The target is an NAD(P)H-dependent oxidoreductase from Actinomycetota.

Target sequence: MSTSTTTRVLLICGSLQTRSTNRASLAVVGERLTTNGAIVRTADWLGSIKPFNLDYQDDPGDAVVAFRTAILEADAVVVATPEYAAAIPGMLKNALDWVVGTGELYSKPIAVVSAGTTGGEHARNQLVRSLMWQGGHVVASLAVASPLTKSDADGWLTDQATIANLNELADTIEGASQLAPTARRRLIDQVASAAGVEPGHVAPIPGE

Starting minibinder sequence: SERETLMQLFRILRDVLLEEREKYLENPDEDPDEIKRRARRETIERFERETGSPISDELERALDFQLRATFDPFIF

Predicted complex (target, then binder):
């Protein structure tokens, strides 16, 4: 058995709303990861990240430094995003802009989730493309369509099929950093194909 | 660590691209492909000087990927 080691996973919530099905989706993922023995951290201060400006690359602010550090320390990342105007929220895109030049996401295993009426297809594809452009290894992409029909009055997900899919995504991302290169490539290529990302626009996998 | 070495390479690339931006601001008609080639060469040279070792094939591929992702936002 190769390894059943402790994995550090960073959860990134692309919604600032207190009640959000995207936040609830991350809660399901986080609970599964914690039950499996992973160390989970949540980046929910993205609203404090000032607008990206290269002029301030030497003084990005504490929120940017914290974000970069959290990504560096993580073995894997899960991003949940609502779909707003066929795109990811501006604050999420802004946070991601701050890490393009410094490269903290390069070769990092990533899973993406979007909860929304039609499952956030456009936002998910935009997010996958943006993450892969800066070298992220997106190994899973999951839609949670019609999320209000899958939640209780307090906003928690109750639909067992949805919970099972989120648990499967959690298990996949937890193991991704330990996958053999060919297995990781297979997952990445499946996500890239679904999002319309050209194979040459996917970063190399270490050991490949 | 491998991550630390990768971050060192990317920091050097950032430094080189910012220097190239200053040159570009003074001569904005220069061929972008020449700027890319010069940036790549200088980054490798500095990295090998700092580490005392030839750059590996894996790190060279990472450099080429990162240069593609960062060239436009750093130069223009």
């Amino acid at each position: 058995m190769s390894t059943s080691t402790t994995t550090r996973v960073l959860l990134i919530c692309g919604s600032l709303q207190t009640r959000s099905t995207n936040r609830a989706s991350l809660a399901v993922v986080g609970e599964r990861l914690t039950t499996n023995g992973a160390i989970v951290r949540t980046a929910d201060w993205l609203g404090s990240i000032k607008p990206f400006n290269l002029d301030y690359q030497d003084d990005p602010g504490d929120a940017v430094v914290a974000f970069r550090t959290a990504i560096l320390e993580a073995d894997a990342v899960v991003v949940a995003t609502p779909e707003y105007a066929a795109a990811i929220p501006g604050m999420l895109k802004n946070a991601l802009d701050w890490v393009v030049g410094t490269g903290e996401l390069y070769s990092k295993p990533i899973a993406v989730v979007s909860a929304g009426t039609t499952g956030g297809e456009h936002a998910r594809n935009q997010l996958v493309r943006s993450l892969m452009w800066q070298g992220g290894h997106v190994v899973a992409s999951l839609a949670v369509a019609s999320p209000l029909t899958k939640s209780d009055a307090d906003g928690w997900l109750t639909d067992q099929a949805t919970i099972a899919n989120l648990n499967e995504l959690a298990d996949t991302i937890e193991g991704a950093s330990q996958l053999a290169p060919t297995a990781r490539r297979r997952l990445i290529d499946q996500v890239a194909s679904a999002a319309g990302v050209e194979p040459g626009h996917v970063a190399p996998i270490p050991g490949e | 660590s491998e991550r630390e070495t990768l971050m060192q390479l990317f920091r050097i690339l950032r430094d080189v691209l910012l220097e190239e931006r200053e040159k570009y601001l003074e001569n904005p008609d220069e061929d972008p492909d020449e700027i890319k080639r010069r940036a790549r060469r200088e980054t490798i040279e500095r990295f090998e000087r700092e580490t005392g070792s030839p750059i590996s094939d894996e790190l060279e591929r990472a450099l080429d990927f990162q240069l593609r992702a960062t060239f436009d936002p750093f130069i223009f």

All structures and binding effects described here are computed, not measured in a laboratory.

What do F10V, F65P and F74L do to the starting binder? F10, in helix 1, rests on target G103 and Y106. In helix 3, F65 lies among target Y106, W133, G135 and H201–A203, while F74 meets target L54 and G101.

Prediction: The mutant is predicted to be very harmful, and cannot be placed reliably on the target. Losing aromatic surface and putting proline in a helix are plausible causes.

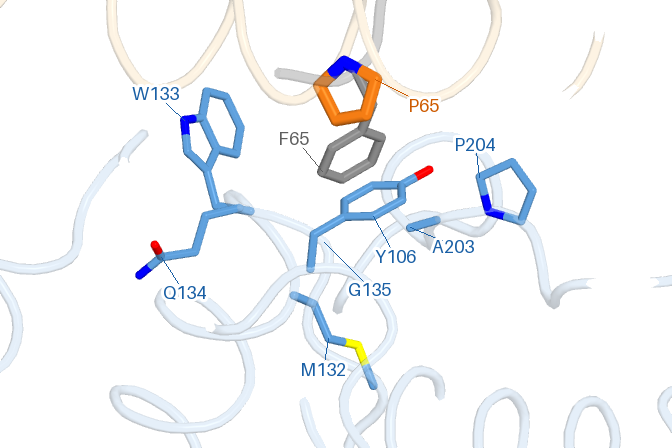
F65P near target Y106, W133 and A203, with the old side chain gray, the new one orange and target residues blue. The close-ups each come from a single predicted structure, whose polar contacts are dashed; a bond that most other predictions lack is treated as absent in the text.

How does the starting binder respond to R14K, E22K and P73Q? In helix 1, R14 contacts target G101 and T102, and E22 has no lasting partner. P73, in helix 3, grazes target L54.

Prediction: These mutations are predicted to improve binding, and the mutant becomes the parent sequence. Q73 lies against target F52 and V100 and hydrogen-bonds to the backbone of target D97 and G101, which proline cannot do. K14 makes only light contact and K22 none, while binder R21 now reaches target L54 and binder A69 engages target W133. Q73 is the likeliest contributor, though it is not tested alone.

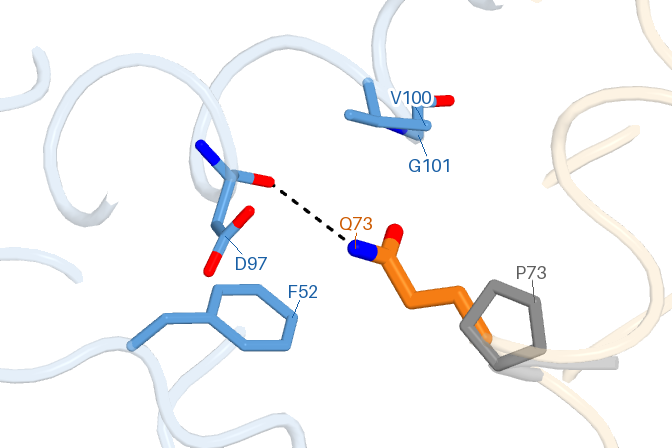
P73Q with target F52, D97, V100 and G101.

What about R61Q, F65H and Q66N in helix 3? R61 brushes target Y106 and P204, F65 occupies the site around target W133, and Q66 hydrogen-bonds to the backbone of target V100.

Prediction: The combination is predicted to be harmless, without improving on the parent sequence. Q61 and N66 make only faint contacts. H65 touches less of the target but hydrogen-bonds to the backbone of target H201 and A203, perhaps compensating.

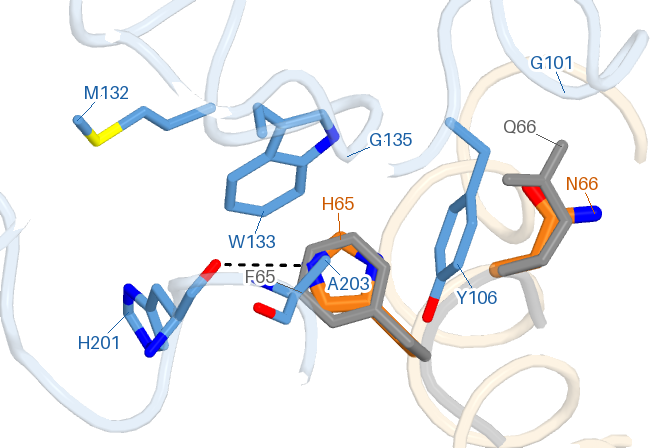
F65H and Q66N with target G101, Y106, H201 and A203.

What happens with Q73K and F74E? Q73 holds the backbone of target D97 and G101, and F74 covers target L54 and G101.

Prediction: The pair is predicted to impair binding. Neither new residue keeps a steady contact, and binder L18 leaves target L54. Charged side chains probably suit this largely nonpolar patch poorly.

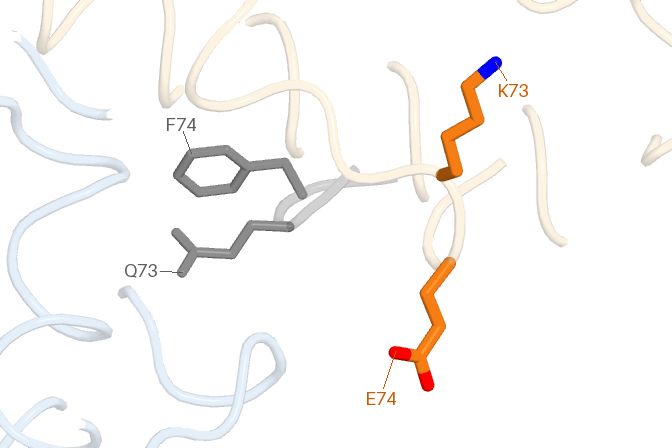
Q73K and F74E, with the old binder overlaid on the new pose and no target residue near enough to draw.

How do L6M, E58H and A62G fare? L6 in helix 1 and A62 in helix 3 both touch target Y106, while E58 skims target P206 and G207.

Prediction: This mutant is predicted to be harmful. M6 retains target Y106, but G62 hardly reaches it, and H58 only brushes target P206. Glycine may cost both a snug methyl contact and helix stability.

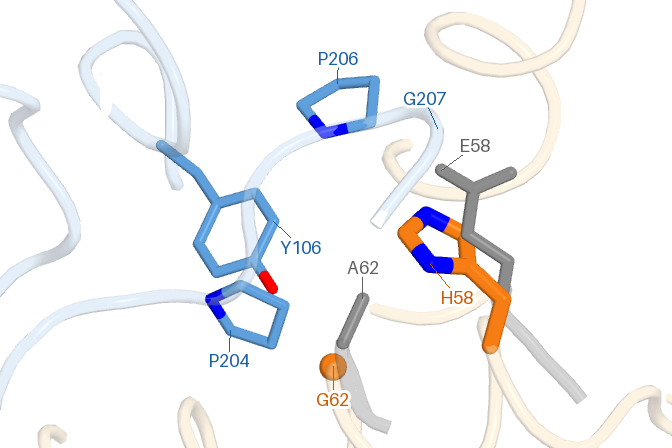
E58H and A62G with target Y106, P204, P206 and G207.

What is the effect of K14E and L18N in helix 1? K14 lightly touches target Q57, G101 and T102, and L18 leans on target L54 and Q57.

Prediction: Binding is predicted to stay about the same, so the parent sequence stands. E14 settles against target G101 and T102, and N18 hydrogen-bonds to target Q57. These gains may offset lost contact with target L54.

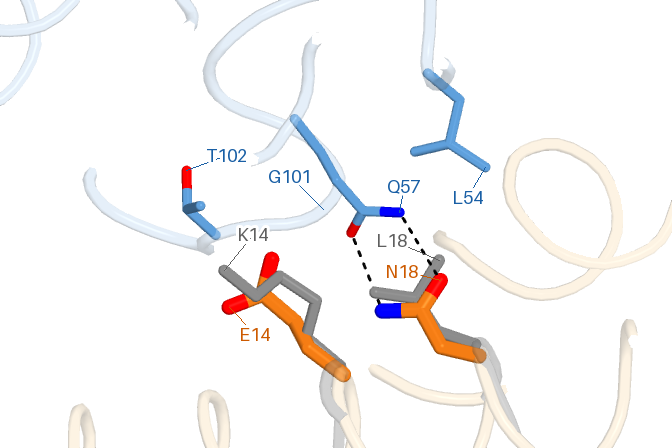
K14E and L18N with target L54, Q57, G101 and T102.

What follows from R68N and A69M in helix 3? Binder R68 rests on target H201, while A69 sits against target W133 and hydrogen-bonds to it through its own backbone.

Prediction: Together they are predicted to impair binding. N68 loses touch with the target, whereas M69 keeps W133 and adds H201 as target partners. Binder Q66 and Q73 lose their bonds to target V100 and G101, so the bulkier methionine may be shifting the helix.

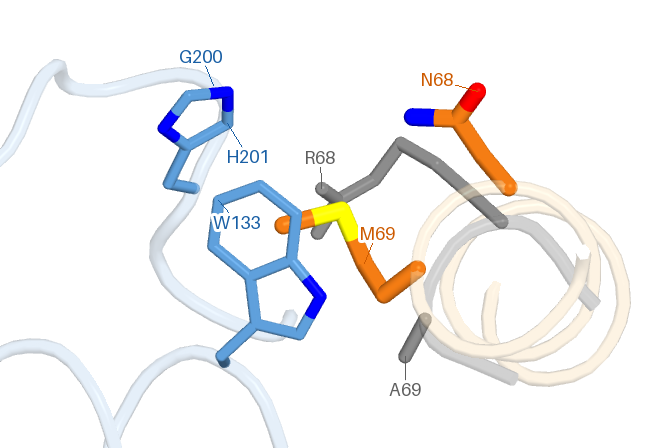
A69M and R68N with target W133, G200 and H201.

How does the binder take E58F, Q66E and Q73R? E58 grazes target P206 and G207, Q66 bonds to the backbone of target V100, and Q73 to that of target D97 and G101.

Prediction: The mutant is predicted to be very harmful. F58 covers target P204 and P206, E66 switches to target G101, and R73 keeps only the bond to target D97. Binder L18 and R21 lose their contacts, suggesting a less favorable seating, though the contacts hardly explain so large a drop.

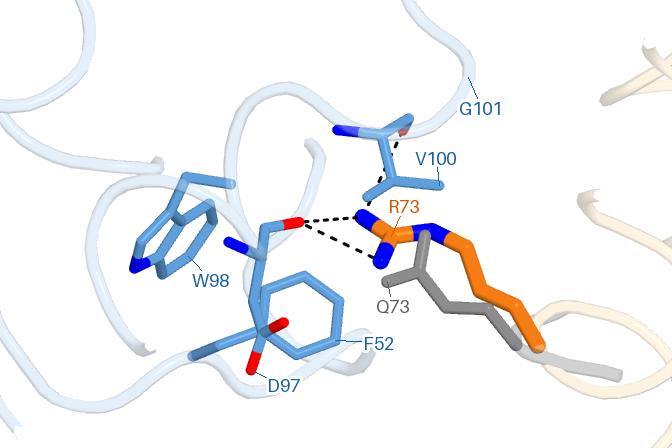
Q73R with target F52, D97, V100 and G101.

What do R3H and F65L bring? R3, early in helix 1, touches target L72 and bonds to the backbone of target Y106, close to the like-charged target K108. F65 spans target Y106, W133–G135 and H201–A203.

Prediction: They are predicted to impair binding severely. Of those target partners, H3 keeps only L72, and L65 only Y106 and A203. Leucine probably underfills the site and, unlike histidine, offers no side-chain hydrogen bonds in return, but the lost arginine may matter too.

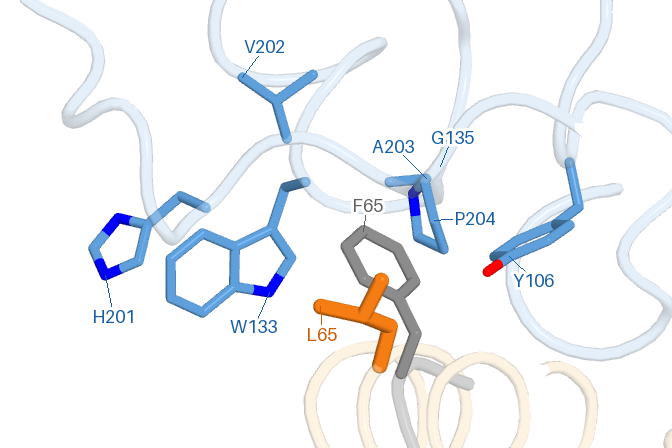
F65L with target Y106, W133, H201 and A203.

And F10Q with F65E? The two phenylalanines, on separate helices, both contact target Y106.

Prediction: The change is predicted to be highly harmful, leaving no trustworthy model of the complex. Removing both rings probably strips the interface's hydrophobic center, and burying glutamate would be costly.

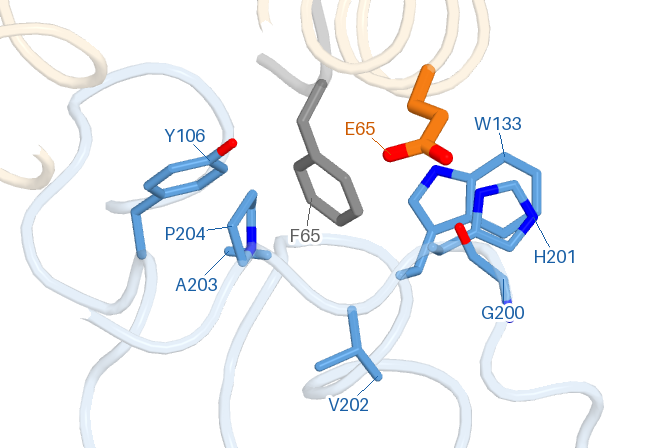
F65E with target Y106, W133 and H201–P204.

What results from E58S, R61W and F74N? E58 and R61 lightly touch the target's P204–G207 loop, R61 also brushes target Y106, and F74 lies on target L54 and G101.

Prediction: A large impairment of binding is predicted. W61 gains a hold on target P204, but S58 detaches and N74 merely grazes target L54. As with F74E, a polar residue at 74 may be to blame.

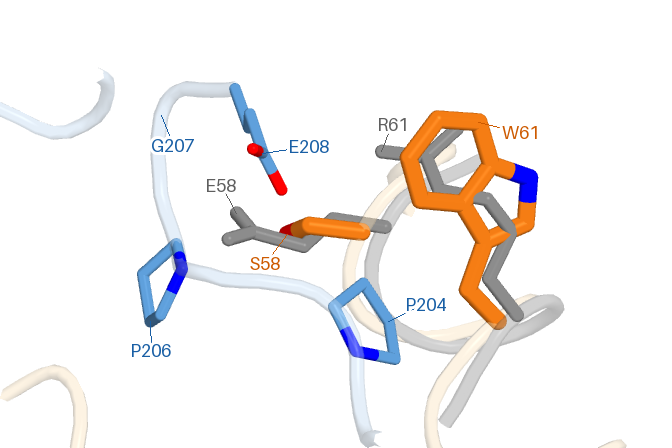
R61W and E58S with target P204, P206, G207 and E208.

Where do M7V and F65Y lead? M7, in helix 1, touches target L72 and G103, and F65 sits between target Y106 and the H201–A203 loop.

Prediction: This pair is predicted to be harmful. V7 loses target L72. Y65 adds hydrogen bonds to the backbone of target M132, W133 and H201, yet binder Q66, Q73 and F74 lose contacts at target V100 or G101. Accommodating the hydroxyl may displace helix 3, although the shorter valine could also be responsible.

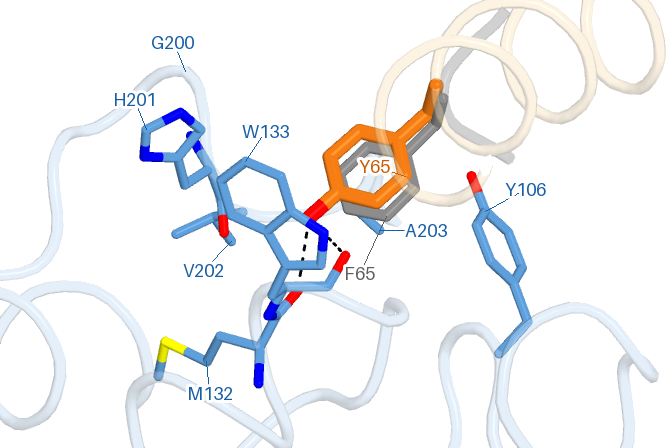
F65Y with target Y106, M132, W133 and H201.

What comes of T70S and F74L, late in helix 3? T70 touches target V100, and F74 target L54 and G101.

Prediction: The mutant is predicted to be helpful and becomes the parent sequence. S70 lightly meets target V100 and G101, and L74 stays on target G101. Binder R3 gains a bond to target S107. Smaller side chains may let the helix settle, but the contacts give no clear explanation. F74L also appeared alongside F10V and F65P, which now look the likelier causes of that loss.

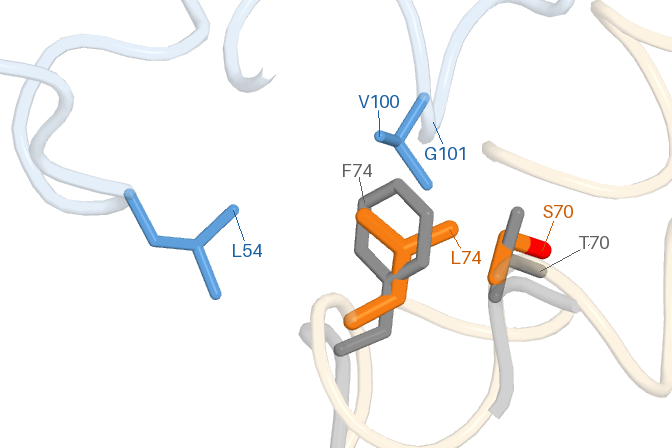
F74L and T70S with target L54, V100 and G101.

What about L18Y, R21W and A62F? L18 and R21 share target L54, L18 also meets target Q57, and A62 abuts target Y106.

Prediction: These mutations are predicted to be severely harmful, and no dependable binding arrangement emerges. The larger side chains may crowd the interface, particularly where alanine fitted against target Y106.

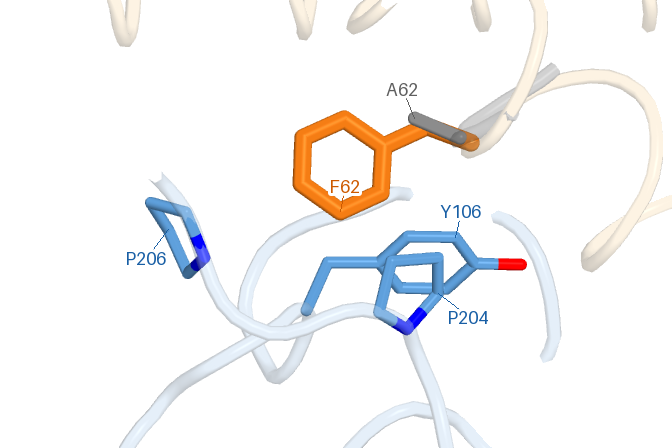
A62F with target Y106, P204 and P206.

How do D15N and R68M compare with the parent sequence? D15, in helix 1, has no steady partner, while binder R68 now lies on target W133 and bonds to its backbone.

Prediction: They are predicted to be harmless but no better, and are not kept. N15 makes no lasting contact, and M68 rests on target H201. A long side chain may suffice here even without a charge.

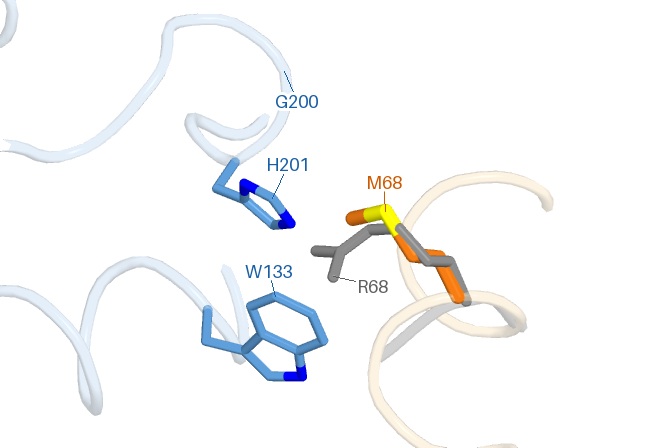
R68M with target W133, G200 and H201.

Which design is best overall? It carries R14K, E22K, T70S, P73Q and F74L, and is predicted to bind far better than the start, with a confidently modelled interface.

Final sequence: SERETLMQLFRILKDVLLEERKKYLENPDEDPDEIKRRARRETIERFERETGSPISDELERALDFQLRASFDQLIF

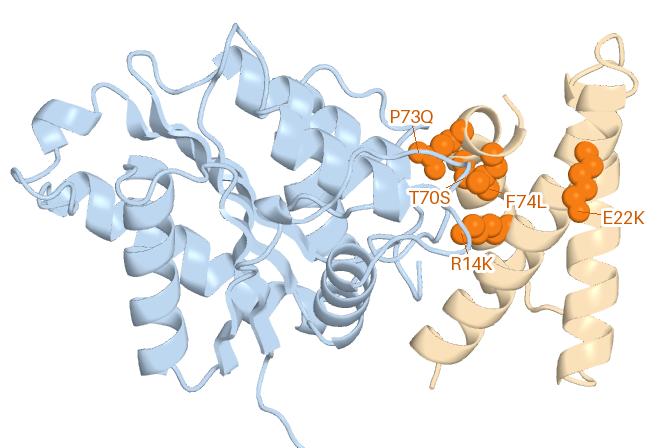
The final complex, with the target pale blue, the binder pale orange and side chains that differ from the start as orange spheres.

What does this target want from a binder? The predictions favor a nonpolar center around target Y106, formed by binder L6, F10, A62 and F65, with F65 also reaching target W133 and A203. Histidine appears tolerable at 65. They also favor binder Q73 bonding to the backbone of target D97 and G101, a hydrophobic residue such as leucine at 74, serine or threonine at 70, and alanine at 69 against target W133. Binder R3 and M7 are worth keeping near target S107 and L72, whereas binder positions 14, 15 and 68 allow some variation.

Since every mutant combines mutations, the cautions are inferences. The predictions argue against removing the ring at binder position 10 or 65, glycine or bulk at 62, positive charge at 73, and polar residues at 74. Extra contact with the target's P204–P206 loop brings no predicted benefit in the mutants that make it.